The target is a PepSY domain-containing protein from Pseudomonas.

Target sequence: MIEVKDAVKVAKAAANDFLGQEMALNDLMLEEVELDPDNNTWAITLGFNVPNPNKLQRIGAALSGEIFSRKYKTFIIDAQTGEFRSMKIREI

Starting nanobody, numbered sequentially along the chain: QVQLQESGGGLVQPGGSLRLSCSASGSLSGLDIVGWYRQALGKQRELVANILGDDFTDYIDSVKGRFTISRDNAKNMVYLQMNSLKPEDTAVYFCNARVLRIPRSYTREDYWGQGTQVTVSS

Backbone model:
Amino acid sequence: MIEVKDAVKVAKAAANDFLGQEMALNDLMLEEVELDPDNNTWAITLGFNVPNPNKLQRIGAALSGEIFSRKYKTFIIDAQTGEFRSMKIREI
Amino acid sequence: QVQLQESGGGLVQPGGSLRLSCSASGSLSGLDIVGWYRQALGKQRELVANILGDDFTDYIDSVKGRFTISRDNAKNMVYLQMNSLKPEDTAVYFCNARVLRIPRSYTREDYWGQGTQVTVSS
Repeated sequence: MIEVKDAVKVAKAAANDFLGQEMALNDLMLEEVELDPDNNTWAITLGFNVPNPNKLQRIGAALSGEIFSRKYKTFIIDAQTGEFRSMKIREI
Repeated sequence: QVQLQESGGGLVQPGGSLRLSCSASGSLSGLDIVGWYRQALGKQRELVANILGDDFTDYIDSVKGRFTISRDNAKNMVYLQMNSLKPEDTAVYFCNARVLRIPRSYTREDYWGQGTQVTVSS
């Protein structure tokens, strides 16, 4: 069984491969880990910032809120082989 | 149930250093993620650094190379060493623990400290 730190590395690589070509993944951080012993998988949740398009257009209005919003994705990693299996899509 | 208490905040000049401490009362496991968040005036709270187990660390880009998170499980303590401090680091810093009670799809519990103020100004 692979260690959780190895599963996180696989998840970060998958995030870059599947998401990083279409968007900048700013502040890509580990958010959650879970081991599913019944399916022998790591569930690794990563968070990252993306530009908030409505707030970027309001620079002159000077909102004190964020110009980025934070998104989360969960990556399912085989706990025996370290193989990336799937990415769960978070709905709005 | 986990209770968290921060200490080590204060006023410091730019370029200075502070070490924040987070004392946990209660059991933490190697799958619990302990971290530091900060909230500057008028901004949302943001994750700064976290540690999984006793040796896997992660940082936001703006603090890499300057901040170091570490964990002493024997003392039930988590630390944030902050070096080369900048005015932009001024914020209330919160310790957080994300505790997994069941290793299946059960949602985690969040525990927060009260916060410690860090002010970086000349």

Every structure and every effect of a substitution described here is computed, not measured.

Does Asp58Gly/Pro103Leu help or hurt the starting nanobody, the first template?

Prediction: Neither. Gly58 in CDR2 gives up a salt bridge to target Lys12, a hydrogen bond to target Leu30's backbone and most contact with target Met29. Leu103 in CDR3 reaches target Pro37, which may compensate. The template stays.

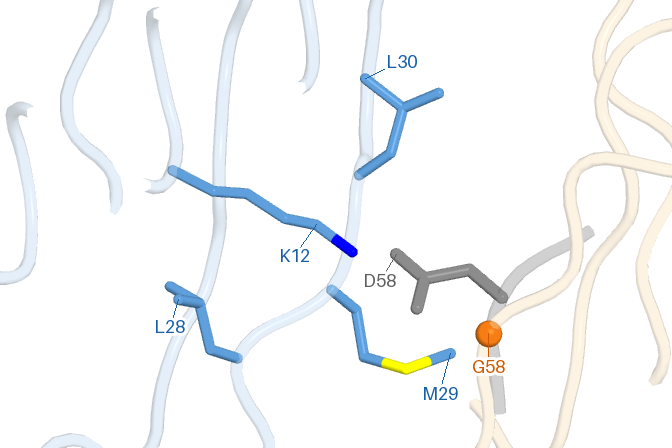
Asp58Gly beside target Lys12, Met29 and Leu30, with the old side chain gray, the new orange and the target blue. In every panel, a dashed line is a polar contact in that particular model; the text counts only contacts that most of the models share.

With Arg98Lys/Tyr106Asn, is binding tightened or loosened?

Prediction: Seemingly neither. Lys98 loses arginine's salt bridge and hydrogen bond to target Glu31, suggesting that these are dispensable. Binder residue 106 only grazes target Glu34 either way. Neither substitution is kept.

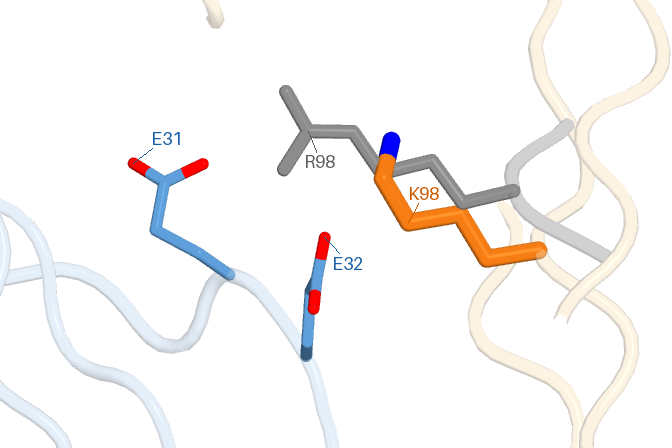
Arg98Lys beside target Glu31 and Glu32.

Would ordering Leu52Arg/Leu100Gly give a better binder than the template?

Prediction: No, a far worse one is expected. Leu52 in CDR2 rests against target Val4 and Leu30, a greasy patch that probably suits a charge poorly, while Leu100 only brushes the target. The rejected mutant cannot be placed reliably, so this reasoning rests on the old contacts.

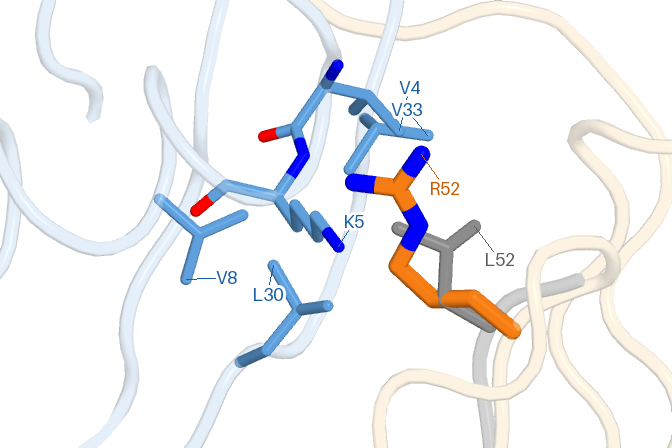
Leu52Arg overlaid on the earlier pose, near target Val4, Val8 and Leu30.

What affinity change is expected for Asn50Tyr/Asp58Val?

Prediction: A large decrease, and the template stands. Asn50 hydrogen-bonds to the backbone of target Leu30, where a bulky tyrosine may not fit. No dependable structure emerges, but since the earlier mutant lacking Asp58 holds level, position 50 is the likelier culprit.

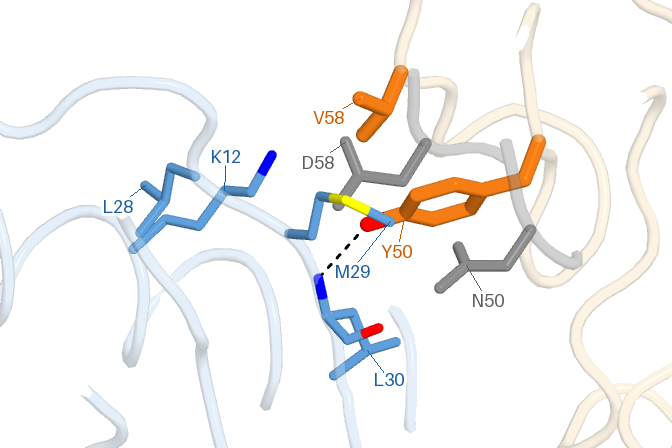
Asn50Tyr/Asp58Val beside target Lys12, Met29 and Leu30.

How does Pro103Asp/Arg108Phe compare with the template in affinity?

Prediction: It falls short and is dropped, its binding geometry uncertain. Phenylalanine cannot reproduce Arg108's salt bridge to target Glu32. Pro103 has no lasting contact, but aspartate there brings negative charge near an acidic target strand, so either substitution could be responsible.

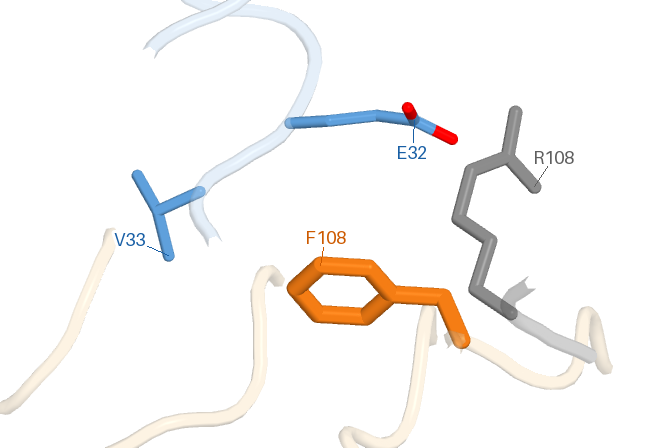
Arg108Phe overlaid on the earlier pose, near target Glu32 and Val33.

Would one anticipate Leu52Lys/Arg108His to bind less well than the template?

Prediction: Yes, much weaker binding is anticipated, and the template stays. The mutant again puts a charge where Leu52 meets target Val4 and Leu30, and removes the arginine paired with target Glu32. Both plausibly hurt, though the new contacts are unresolved.

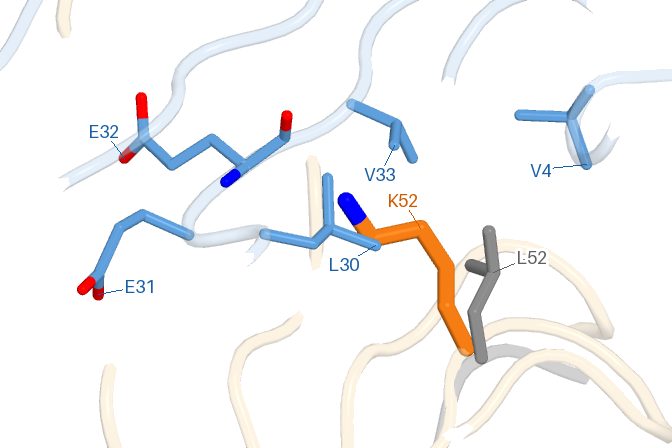
Leu52Lys overlaid on the earlier pose, near target Val4 and Leu30.

Does Asp58Asn/Arg104Asn help or hurt?

Prediction: Neither. Asn58 stays against target Met29 and trades the salt bridge with target Lys12 for a hydrogen bond, so the charge seems unnecessary. Replacing Arg104 costs only glancing contact with target Leu35 and Asp38. The template is unchanged.

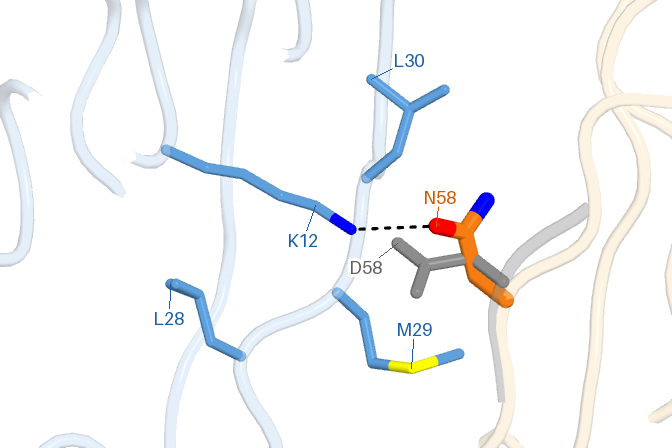
Asp58Asn beside target Lys12 and Met29.

With Asp55Tyr/Leu100Ile, is binding tightened or loosened?

Prediction: Neither, by the look of it. Tyr55 settles against target Lys5 and Ile100 against target Val33, both previously faint contacts. Binder Leu31 meanwhile leaves target Trp42, perhaps cancelling the gain. The pair is not adopted.

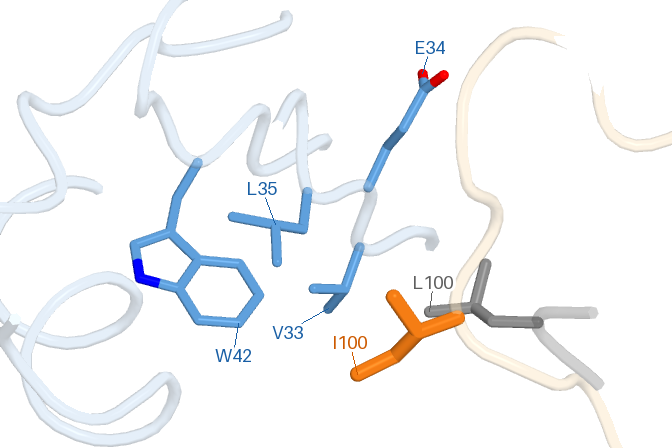
Leu100Ile near target Val33 and Trp42, with the old binder overlaid on the new pose.

Would ordering Asp58Phe/Arg104Gly give a better binder?

Prediction: Yes, a better one is expected. Phe58 exchanges aspartate's polar bonds for packing against target Val8, Lys12, Met29 and Leu30. A ring probably suits this largely nonpolar site between helix and strand. Gly104 makes no lasting contact, so Phe58 is the likelier contributor, although it is not tested alone. This mutant becomes the template.

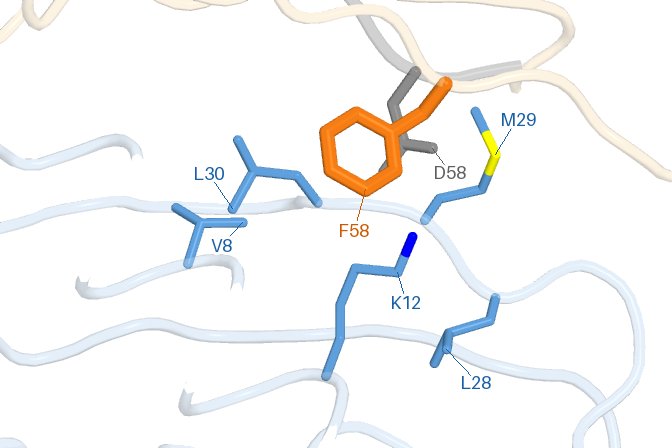
Asp58Phe among target Val8, Lys12, Met29 and Leu30.

What affinity change is expected for Leu31Val/Arg108Tyr?

Prediction: A large decrease. In the current template, Leu31 in CDR1 touches target Val4 and Trp42, and Arg108 hydrogen-bonds to target Val33's backbone. Valine may lack the reach and tyrosine may miss that bond, but there is no trustworthy structure to check. Both are discarded.

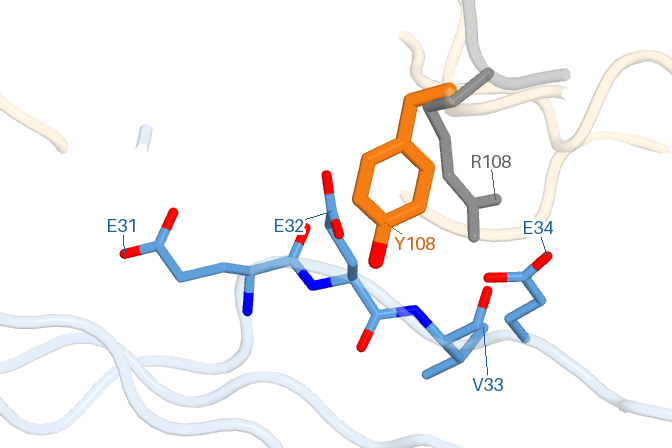
Arg108Tyr overlaid on the earlier pose, near target Glu32 and Val33.

How does Asn50Ile/Tyr106Lys compare with the template in affinity?

Prediction: It falls far short and is set aside, with no settled placement. Isoleucine's side chain cannot make Asn50's hydrogen bond to target Leu30, and lysine removes the ring now lying against target Glu34. This second setback involving Asn50 suggests that its bond matters.

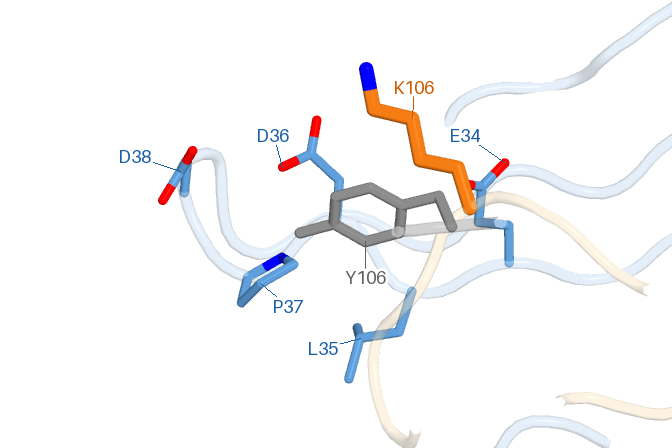
Tyr106Lys overlaid on the earlier pose, near target Glu34 and Asp36.

Would one anticipate Phe56Val/Pro103Val to bind less well than the template?

Prediction: No, better binding is anticipated. Where proline has no stable contact, Val103 lies against target Glu34 and Asp36 and forms a backbone-to-backbone hydrogen bond with target Leu35. Valine has the amide hydrogen that proline lacks and favors extended strands, which may help CDR3 pair with the target's strand.

Val56 keeps contact with target Lys9 but loses target Lys5 and Val8, and binder Leu100 takes over from binder Leu31 against target Trp42. Both substitutions enter the template.

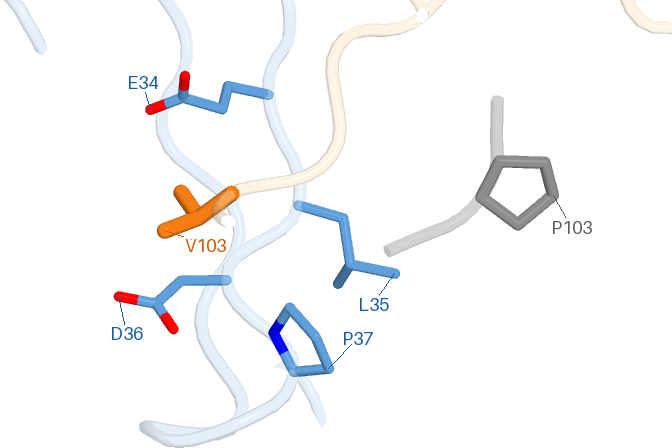
Pro103Val near target Glu34, Leu35 and Asp36, with the old binder overlaid on the new pose.

Does Phe58Met/Ile102Thr help or hurt?

Prediction: It hurts badly. Met58 retains target Lys12, Met29 and Leu30 but misses target Val8 and Leu46, which the ring reaches. Thr102 loses isoleucine's contact with target Pro37, and neighboring binder Arg101 loses its backbone bond to target Val33. Both the hydrophobic packing and the strand pairing appear to suffer. The template stays.

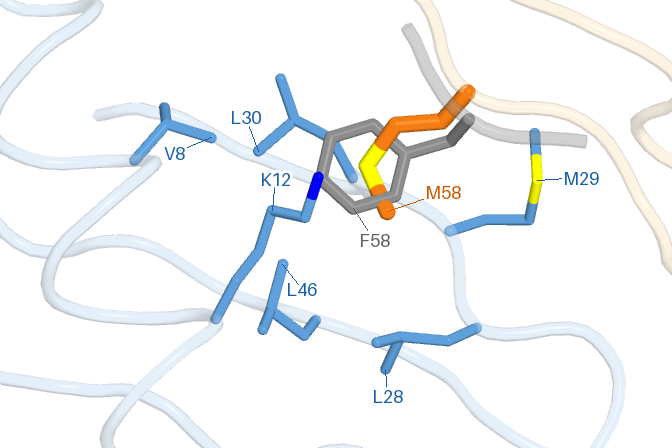
Phe58Met among target Val8, Lys12, Leu30 and Leu46.

With Asp55Asn/Phe58Leu, is binding tightened or loosened?

Prediction: Greatly loosened, by the look of it. Asp55 only skims target Lys5 and Lys9, so suspicion falls on leucine failing to fill the ring's space between target Val8, Leu30 and Leu46. The mutant's own contacts are uncertain, and it is dropped.

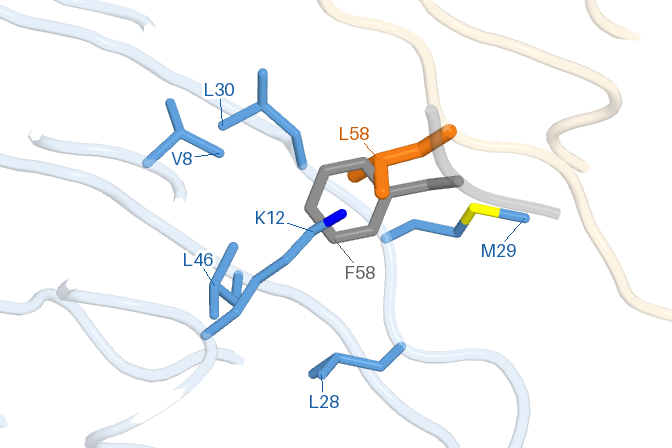
Phe58Leu among target Val8, Met29, Leu30 and Leu46.

Would ordering Leu52Phe/Leu100Phe give a better binder?

Prediction: No, a far worse one is expected. Leu52 already fits against target Val4, Lys5, Val8 and Leu30, and Leu100 against target Val33, Glu34 and Trp42. Rings may overcrowd either site, though no reliable complex shows which. The template stands.

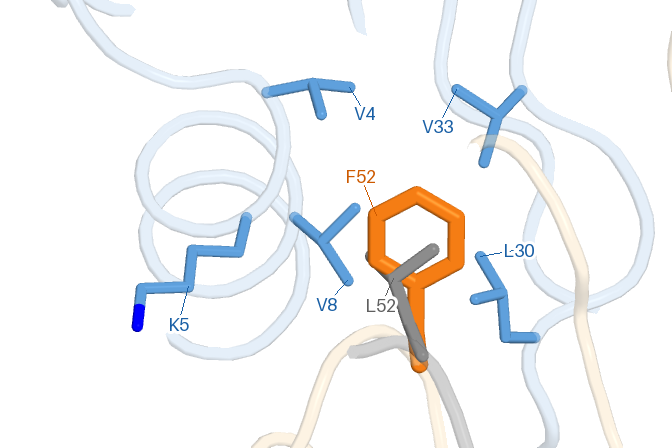
Leu52Phe beside target Val4, Lys5, Val8 and Leu30.

What affinity change is expected for Leu52Val/Leu100Ile?

Prediction: An increase. Val52 releases target Leu30 but keeps Val4, Lys5 and Val8 on the target helix. Ile100 holds target Val33 and Trp42 while exchanging target Glu34 for Val4. Binder Asp54 gains a salt bridge to target Lys5, and binder Val56 gains target Lys5 and Val8, suggesting that a smaller residue 52 lets CDR2 sit closer. Neither substitution is isolated, and both are kept.

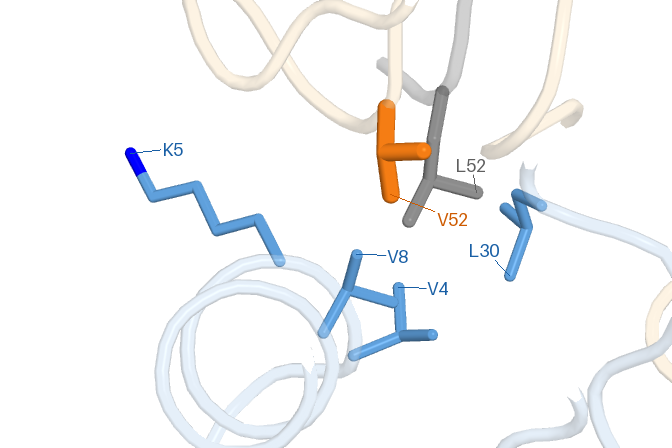
Leu52Val beside target Val4, Lys5, Val8 and Leu30.

The best design overall is Leu52Val/Phe56Val/Asp58Phe/Leu100Ile/Pro103Val/Arg104Gly. It is predicted to bind far better than the starting nanobody, with moderate confidence in the modelled interface.

Final sequence: QVQLQESGGGLVQPGGSLRLSCSASGSLSGLDIVGWYRQALGKQRELVANIVGDDVTFYIDSVKGRFTISRDNAKNMVYLQMNSLKPEDTAVYFCNARVIRIVGSYTREDYWGQGTQVTVSS

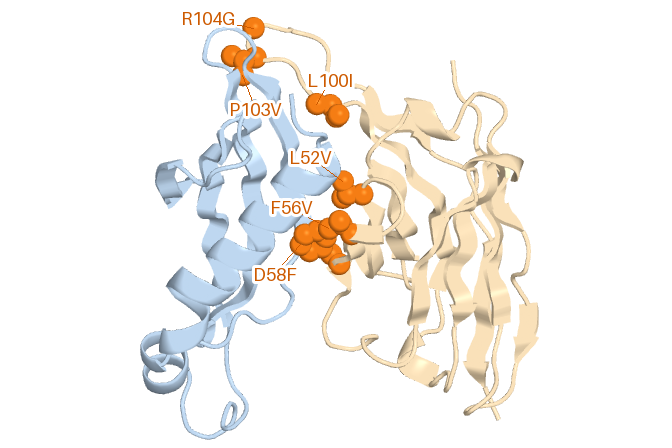
The final complex, with the target pale blue, the binder pale orange and side chains that differ from the start as orange spheres.

Against this target, the predictions favor hydrophobic side chains matched in size to their sites. In CDR2, that means phenylalanine at 58, reaching target Val8, Leu30 and Leu46, and compact valines at 52 and 56 against the helix. Binder Asn50 and Asp54 add polar links to target Leu30's backbone and Lys5, respectively.

In CDR3, they favor isoleucine at 100 beside target Trp42, followed by a segment that pairs with the backbone of target Val33 and Leu35. There, binder Arg101 forms salt bridges with target Glu32 and Glu34, Ile102 covers target Pro37, and valine replaces proline at 103.

Although every substitution comes with a partner, the predictions argue against positive charge at 52, phenylalanine at 52 or 100, glycine at 100, exchanging Phe58 for leucine or methionine, and replacing Asn50 or Arg108.